# Redesigning a nanobody against SepF

A phenylalanine, the only aromatic residue in the binding site, sits on a strand next to a helix in SepF, a cell division protein from Actinomycetes. All complexes described here are models, and every binding outcome is a prediction from them.

Target: MVKTLHPQNYADVYHVGDYFRQGNSVLMDLSALPNAEARQLVDFAAGMVVARDGSMERVASKVFLLTHPKEDA

Starting nanobody: QVQLVETGGGLVQPGGSLRLSCTASGFTVSDYLMTWYRQAPGKQRELVAVIPRGATGGNYTDSVRGRFTISRDNTKNMVYLQMNSLKPEDTAVYYCNVVELNSWGQGTQVTVSS

Backbone model:
Amino acid sequence: MVKTLHPQNYADVYHVGDYFRQGNSVLMDLSALPNAEARQLVDFAAGMVVARDGSMERVASKVFLLTHPKEDA
Amino acid sequence: QVQLVETGGGLVQPGGSLRLSCTASGFTVSDYLMTWYRQAPGKQRELVAVIPRGATGGNYTDSVRGRFTISRDNTKNMVYLQMNSLKPEDTAVYYCNVVELNSWGQGTQVTVSS
Repeated sequence: MVKTLHPQNYADVYHVGDYFRQGNSVLMDLSALPNAEARQLVDFAAGMVVARDGSMERVASKVFLLTHPKEDA
Repeated sequence: QVQLVETGGGLVQPGGSLRLSCTASGFTVSDYLMTWYRQAPGKQRELVAVIPRGATGGNYTDSVRGRFTISRDNTKNMVYLQMNSLKPEDTAVYYCNVVELNSWGQGTQVTVSS
């Protein structure tokens, strides 16, 4: 399932983490954050997704999609 | 203008090592999260390693953890991927990427075969 999140501050990173760990894809819209916090959240998300064999891509300005690996059929 | 150029790929035997380089221009590598992706023939592109801005170490996918090391040299504006204990399943085109700028290099071919 894809969960769209709009973090309002860096502490909202815990919500991004929780939804991703539950197996959701996360559409992470960082447009409400100052650039410094947005960068920190991007760094967190990248470390989290790679450690779980996932991926992260930019789908629009300050909007990132976090995905899990595809499973074998 | 943002540009990334990967070099260092080649043919190597299983168990061998290669060091990939990514030369960046138009931006400073220390200001951005830098990543390496790879794409094997017929497969989806997969994230391999990341190095957060300002960091001296990175994080890795399970399949390469302990064998690959991502690093950067801010004085040369370069990012590296040191690949040790290479396996045939590591065969792919390797891409350097800046996710925040949606910028990709052209890739460098790594082939691990007897």

Numbering is sequential along each chain, not an antibody scheme. Each mutant is made from the best design so far, the template, and compared with it. Replacements are always in the binder.

## Pro52Asp, Leu101Ala

Pro52 in CDR2 rests against target Asp43, and Leu101 in CDR3 grazes target Arg58. What do aspartate and alanine do here?

Result: The pair is expected to hurt badly, and no reliable pose emerges. Repulsion between neighbouring aspartates is a plausible cause.

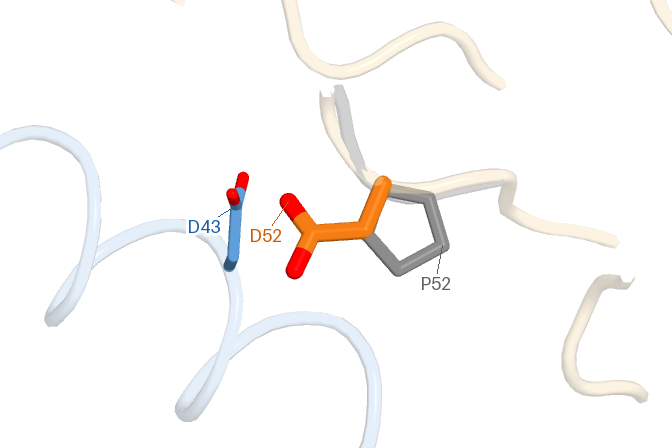
Pro52Asp near target Asp43, overlaid on the template's pose, with the old side chain gray, the new orange and the target blue. In every panel, a dashed line is a polar contact in that particular model; the discussion ignores those that don't recur across predictions.

## Leu33Gly, Val99Pro, Leu101Ser

Leu33 in CDR1 lies on target Asp43 and Ala46, Val99 in CDR3 on target Met56, Glu57 and Phe64, and Leu101 skims target Arg58. How does this mutant fare?

Result: It comes out far behind in the prediction, with uncertain placement. Glycine removes a packing side chain, and proline may distort CDR3.

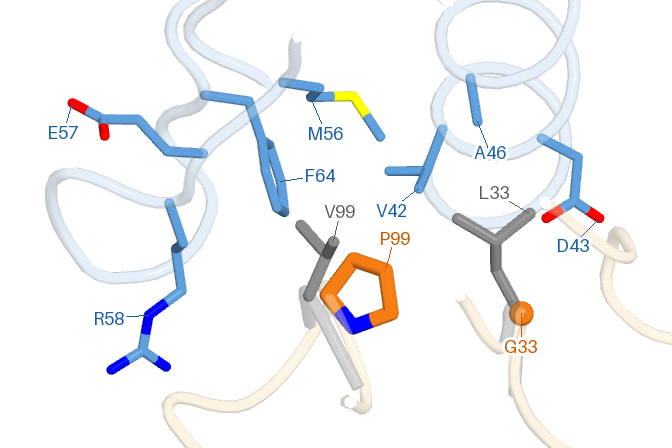
Val99Pro and Leu33Gly overlaid on the template's pose, near target Asp43, Ala46, Met56 and Phe64.

## Pro52Leu, Arg53Lys, Thr56Ser

In CDR2, Pro52 touches target Asp43, while Arg53 salt-bridges to it and hydrogen-bonds to target Arg39's backbone. Thr56 has no lasting contact. What follows from replacing all three?

Result: The set is predicted to destabilize the complex severely, leaving no trustworthy pose. Losing proline's rigidity or arginine's bonds could contribute.

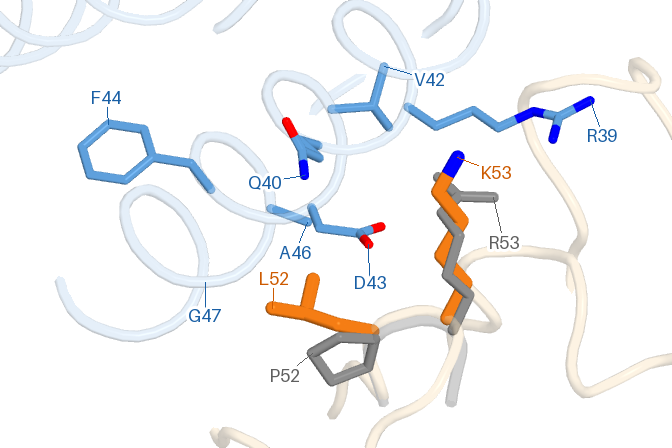
Arg53Lys and Pro52Leu overlaid on the template's pose, near target Arg39 and Asp43.

## Asp31Gln, Val50Ile, Glu100Trp

Asp31 in CDR1 has no steady partner, and binder Val50 in CDR2 meets target Ala46 and Val50. Glu100 in CDR3 lies on target Val42 and Phe64, its backbone bonded to target Arg58. What does this combination do?

Result: It is predicted to be helpful and becomes the template. Trp100 keeps the old contacts and adds target Asn35, Ala38, Arg39 and Lys62. Binder Gln31 makes a backbone hydrogen bond with target Arg39, which binder Tyr32 now touches, while Ile50 meets only target Val50. Binder Pro52 and Arg53 stop packing on target Asp43, and Arg53 loses its hydrogen bond to Arg39. An indole probably suits the nonpolar Val42 and Phe64 better than a carboxylate, though the credit cannot be divided.

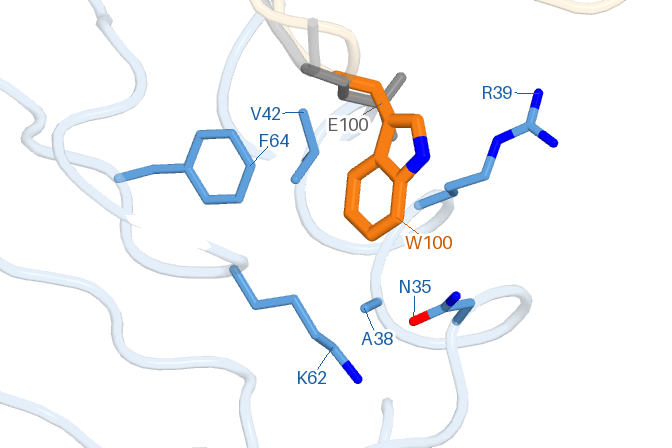
Glu100Trp among target Asn35, Ala38, Arg39, Val42, Lys62 and Phe64.

## Ile50Tyr, Arg53Lys, Leu101Ile

Ile50 contacts target Val50, Arg53 sits near the like-charged target Arg39, and Leu101 brushes target Arg58. What is the effect of these replacements?

Result: They are predicted to be very harmful, with no dependable pose. Tyrosine may be too bulky against the helix.

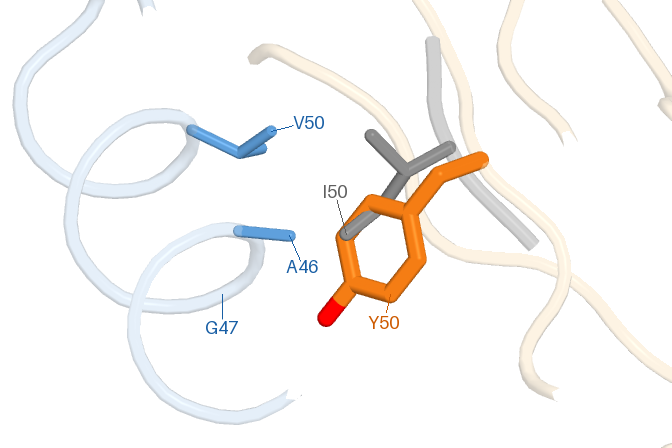
Ile50Tyr beside target Ala46, Gly47 and Val50.

## Tyr32Ile, Leu33Asn, Arg53Tyr

Tyr32 leans on target Arg39, with Arg53 nearby, and Leu33 covers target Asp43 and Ala46. How does the complex respond?

Result: The prediction puts this mutant far behind and cannot place it confidently. Polar asparagine likely covers alanine poorly, and isoleucine lacks a ring to lay against arginine.

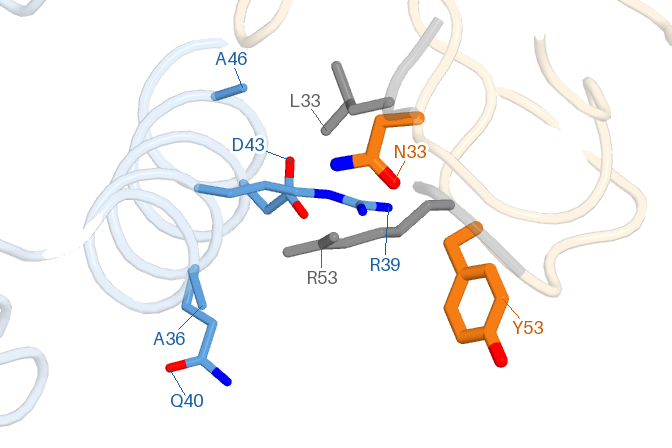
Leu33Asn and Arg53Tyr near target Arg39, Asp43 and Ala46.

## Gln31Asp, Leu33Ala, Leu101Gly

Gln31 has a backbone bond with target Arg39, Leu33 sits on target Asp43 and Ala46, and Leu101 hardly reaches target Arg58. What if all three shrink?

Result: This is expected to hurt greatly, and the pose is doubtful. Alanine may be too short to replace leucine on the helix.

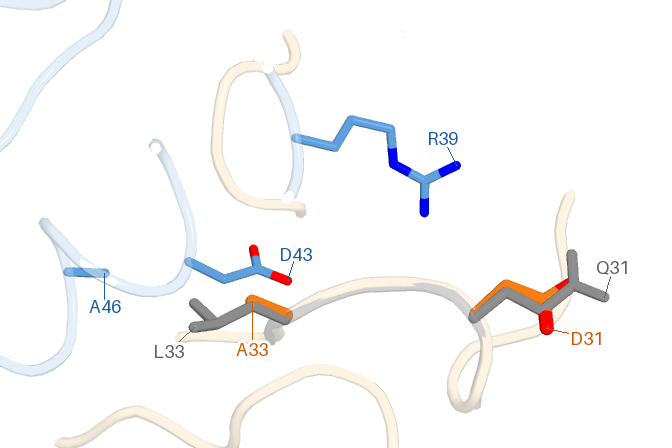
Leu33Ala and Gln31Asp overlaid on the template's pose, near target Arg39, Asp43 and Ala46.

## Gln31Asp, Ile50Phe, Asn102Val

Gln31 bonds with target Arg39, Ile50 touches target Val50, and Asn102 in CDR3 rests on target Arg58. Where does this mutant land?

Result: It falls far behind in the prediction, without a settled pose. As with tyrosine, a ring at binder position 50 may crowd the helix.

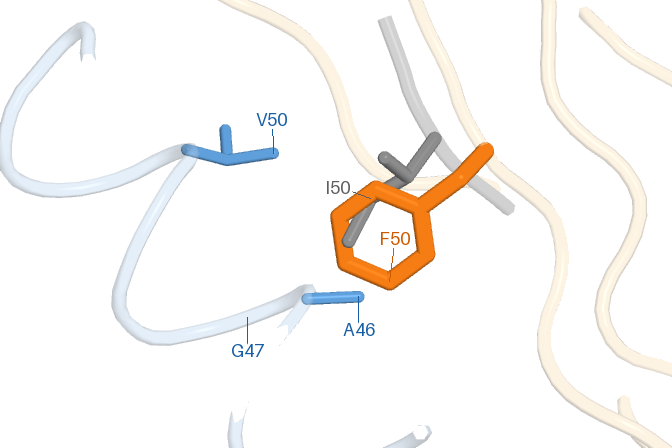
Ile50Phe beside target Ala46, Gly47 and Val50.

## Arg53Lys, Val99Ile, Leu101Phe

Arg53 remains near target Arg39, Val99 nestles against target Val42, Met56 and Phe64, and Leu101 grazes target Arg58. What do these replacements bring?

Result: They are predicted to stabilize the complex, giving a new template. Lys53 stays near Arg39, Ile99 keeps valine's partners, and Phe101 makes a backbone hydrogen bond with Arg58. In the binder's framework, Arg45 gains a salt bridge to target Glu57 and Leu47 a backbone bond to target Ser55, although binder Asn59 eases off target Val50. Isoleucine's extra carbon may fill the nonpolar patch better. Lysine at 53 is evidently tolerable here, despite appearing in earlier losing mutants.

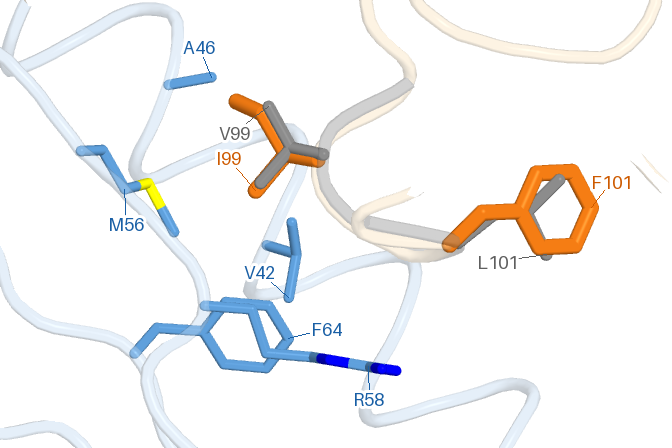
Val99Ile and Leu101Phe near target Val42, Met56, Arg58 and Phe64.

## Tyr32Leu, Leu33Ile

Tyr32 lies against target Arg39, and Leu33 against target Asp43 and Ala46. What happens when both stay hydrophobic but change shape?

Result: The pair is predicted to be severely harmful, with no credible pose. Shape seems to matter, whether through the lost ring or isoleucine's different branching.

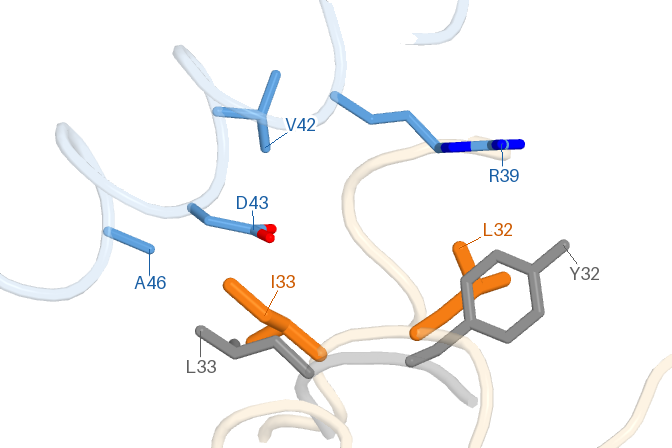
Leu33Ile and Tyr32Leu near target Arg39, Asp43 and Ala46.

## Tyr32Asp, Ile50Phe, Asn102Asp

Tyr32 and Asn102 touch target Arg39 and Arg58 respectively, and Ile50 meets target Val50. How do two acids and a ring perform?

Result: A large destabilization is predicted, and the placement is unreliable. Any attraction to the arginines apparently fails to offset losing Tyr32 or enlarging Ile50.

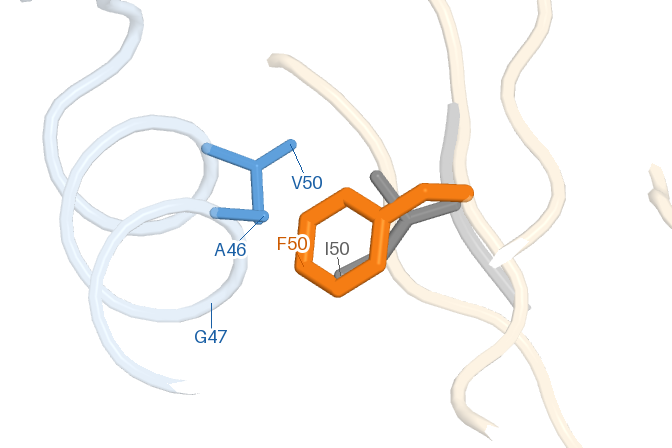
Ile50Phe overlaid on the template's pose, beside target Ala46, Gly47 and Val50.

## Phe101Leu, Asn102Ser

Phe101 has a backbone bond with target Arg58, and Asn102 packs against the same residue. What do smaller side chains do?

Result: The mutant comes out ahead in the prediction and becomes the template. Ser102 still rests on Arg58, while Leu101 only brushes it. The contacts do not explain the gain, but phenylalanine at 101 appears dispensable.

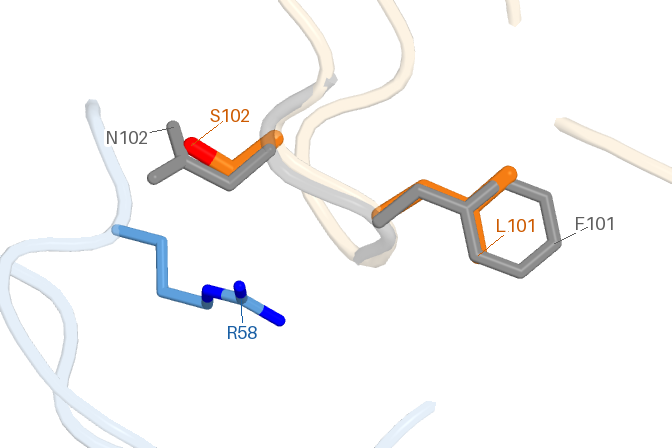
Asn102Ser and Phe101Leu beside target Arg58.

## Leu33Gly, Ile50Val, Ile99Val

Leu33 covers target Asp43 and Ala46, Ile50 target Val50, and Ile99 target Val42, Met56 and Phe64. What does trimming them do?

Result: It is expected to hurt sharply, leaving the pose unresolved. Both valines occur in earlier templates, so glycine is the likelier culprit.

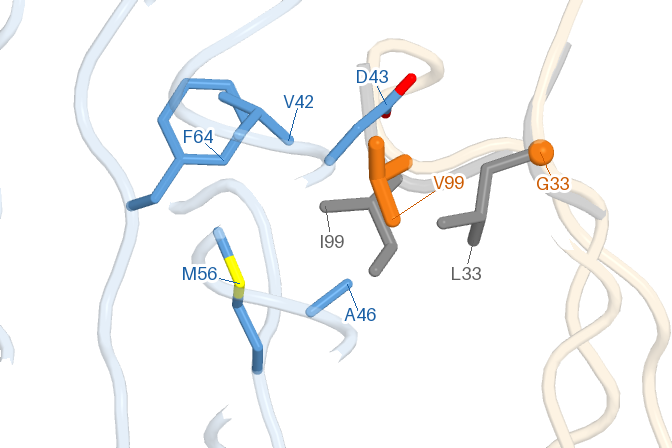
Ile99Val and Leu33Gly overlaid on the template's pose, near target Val42, Asp43, Ala46, Met56 and Phe64.

## Asn59His, Trp100Phe, Ser102Thr

Asn59 in CDR2 skims target Val50, Trp100 spans from target Asn35 to Phe64, and Ser102 touches target Arg58. How does this set compare?

Result: It comes out far behind in the prediction, with no convincing pose. A single ring may not cover what tryptophan does.

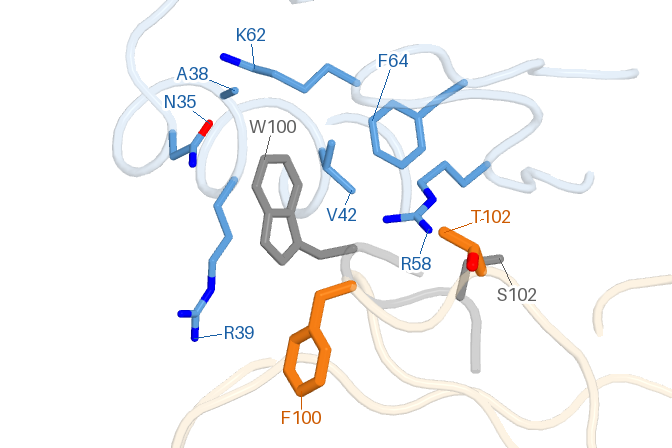
Trp100Phe and Ser102Thr overlaid on the template's pose, near target Arg39, Val42, Arg58 and Phe64.

## Gln31Tyr, Asn59Val, Ile99Phe

Gln31 bonds with target Arg39, Asn59 grazes target Val50, and Ile99 fits against target Val42, Met56 and Phe64. What does greater hydrophobicity bring?

Result: The replacements are predicted to be very harmful, and the pose is uncertain. Phenylalanine may overfill a space that accepts valine or isoleucine.

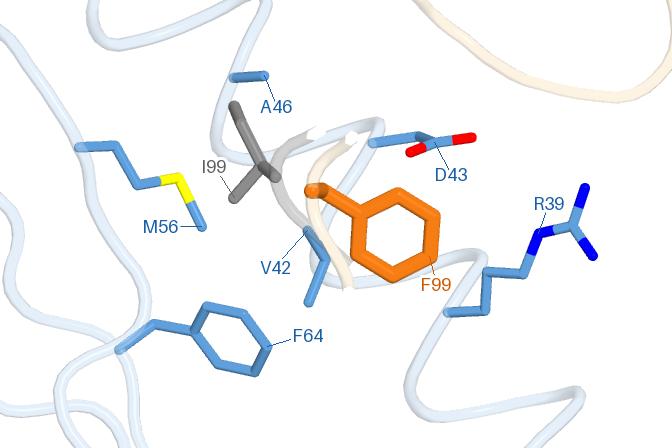
Ile99Phe overlaid on the template's pose, near target Val42, Met56 and Phe64.

## Leu33Lys, Asn59Tyr, Ser102Ala

Leu33 rests on target Asp43 and Ala46, Asn59 brushes target Val50, and Ser102 meets target Arg58. What is the outcome?

Result: This mutant is predicted to destabilize the complex greatly and lacks a reliable pose. Lysine could pair with Asp43, but burying its charge may cost more.

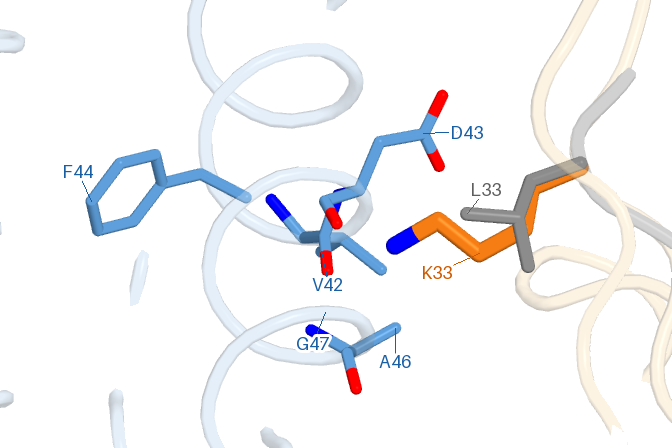
Leu33Lys overlaid on the template's pose, near target Asp43 and Ala46.

## Gln31Asp, Trp100Asp

Both Gln31 and Trp100 contact target Arg39, and Trp100 also reaches target Val42, Lys62 and Phe64. How do aspartates fare near these basic residues?

Result: They are expected to hurt badly, with no secure placement. Charge probably cannot substitute for tryptophan's broad packing.

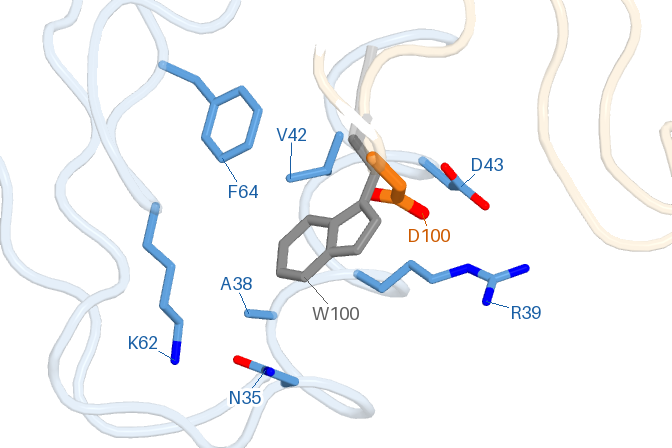
Trp100Asp overlaid on the template's pose, near target Arg39, Val42, Lys62 and Phe64.

## Leu33Gly, Ile50His, Asn59Asp

Leu33 lies on target Asp43 and Ala46, while Ile50 and, faintly, Asn59 touch target Val50. What changes along the helix?

Result: The mutant comes out behind in the prediction. Gly33 scarcely reaches Asp43, but His50 hydrogen-bonds to it and packs on it and on target Ala46 and Gly47. Binder Asp59 touches Gly47, Lys53 gains a backbone bond with Asp43, and framework Tyr37 stops packing on target Glu57. Histidine may partly occupy the room leucine leaves, at the cost of covering target Val50.

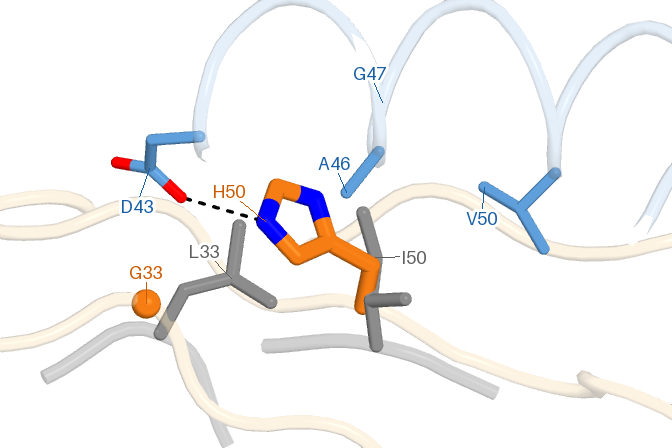
Ile50His and Leu33Gly near target Asp43, Ala46, Gly47 and Val50.

## Ile99Tyr, Trp100Ile

Ile99 and Trp100 share target Val42 and Phe64. What if the aromatic and aliphatic positions trade places?

Result: The exchange is predicted to be severely harmful, with no dependable pose. Tyrosine probably crowds position 99, while isoleucine underfills 100.

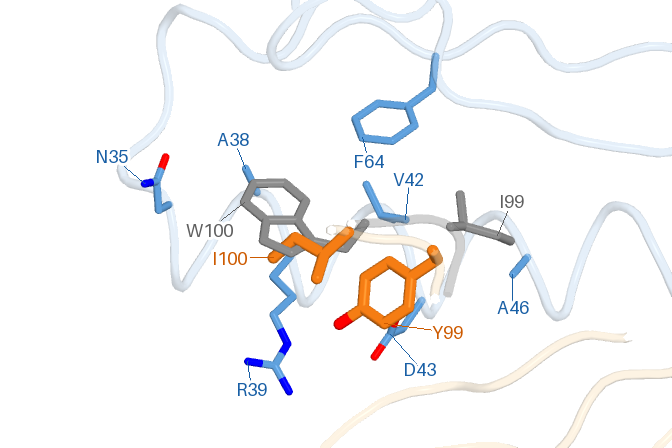
Trp100Ile and Ile99Tyr overlaid on the template's pose, near target Arg39, Val42 and Phe64.

## What SepF wants from a binder

The best design is the Phe101Leu, Asn102Ser mutant, which comes out far ahead of the start in the prediction and has a confidently modelled interface. It carries Asp31Gln, Val50Ile, Arg53Lys, Val99Ile, Glu100Trp and Asn102Ser.

Final nanobody: QVQLVETGGGLVQPGGSLRLSCTASGFTVSQYLMTWYRQAPGKQRELVAIIPKGATGGNYTDSVRGRFTISRDNTKNMVYLQMNSLKPEDTAVYYCNVIWLSSWGQGTQVTVSS

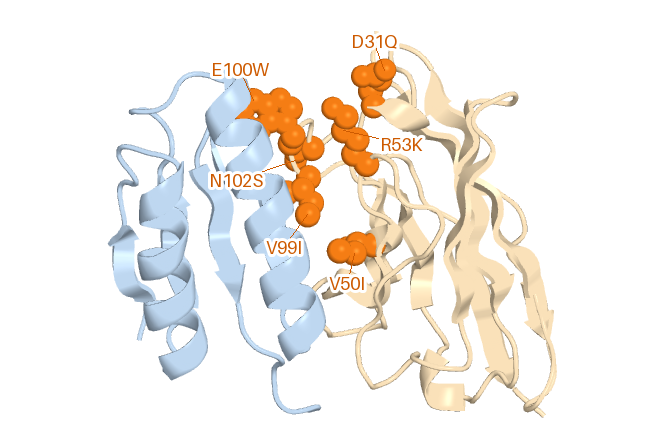
The final complex, with the target pale blue, the binder pale orange and side chains differing from the start as orange spheres.

The predictions favor covering target Val42, Met56 and Phe64 with a branched aliphatic residue at binder position 99 and tryptophan at 100. Along the helix, they favor binder Gln31 and Tyr32 at target Arg39, Leu33 over target Asp43 and Ala46, and Ile50 against target Val50. The binder's framework holds the strand through Tyr37, Arg45 and Leu47, which bond to target Met56, Glu57 and Ser55 respectively, while a small polar Ser102 suits target Arg58.

They disfavor replacing binder Tyr32 or Leu33, putting rings at 50 or 99, and shrinking Trp100. Because replacements are always tested in groups, these preferences remain inferences about each position.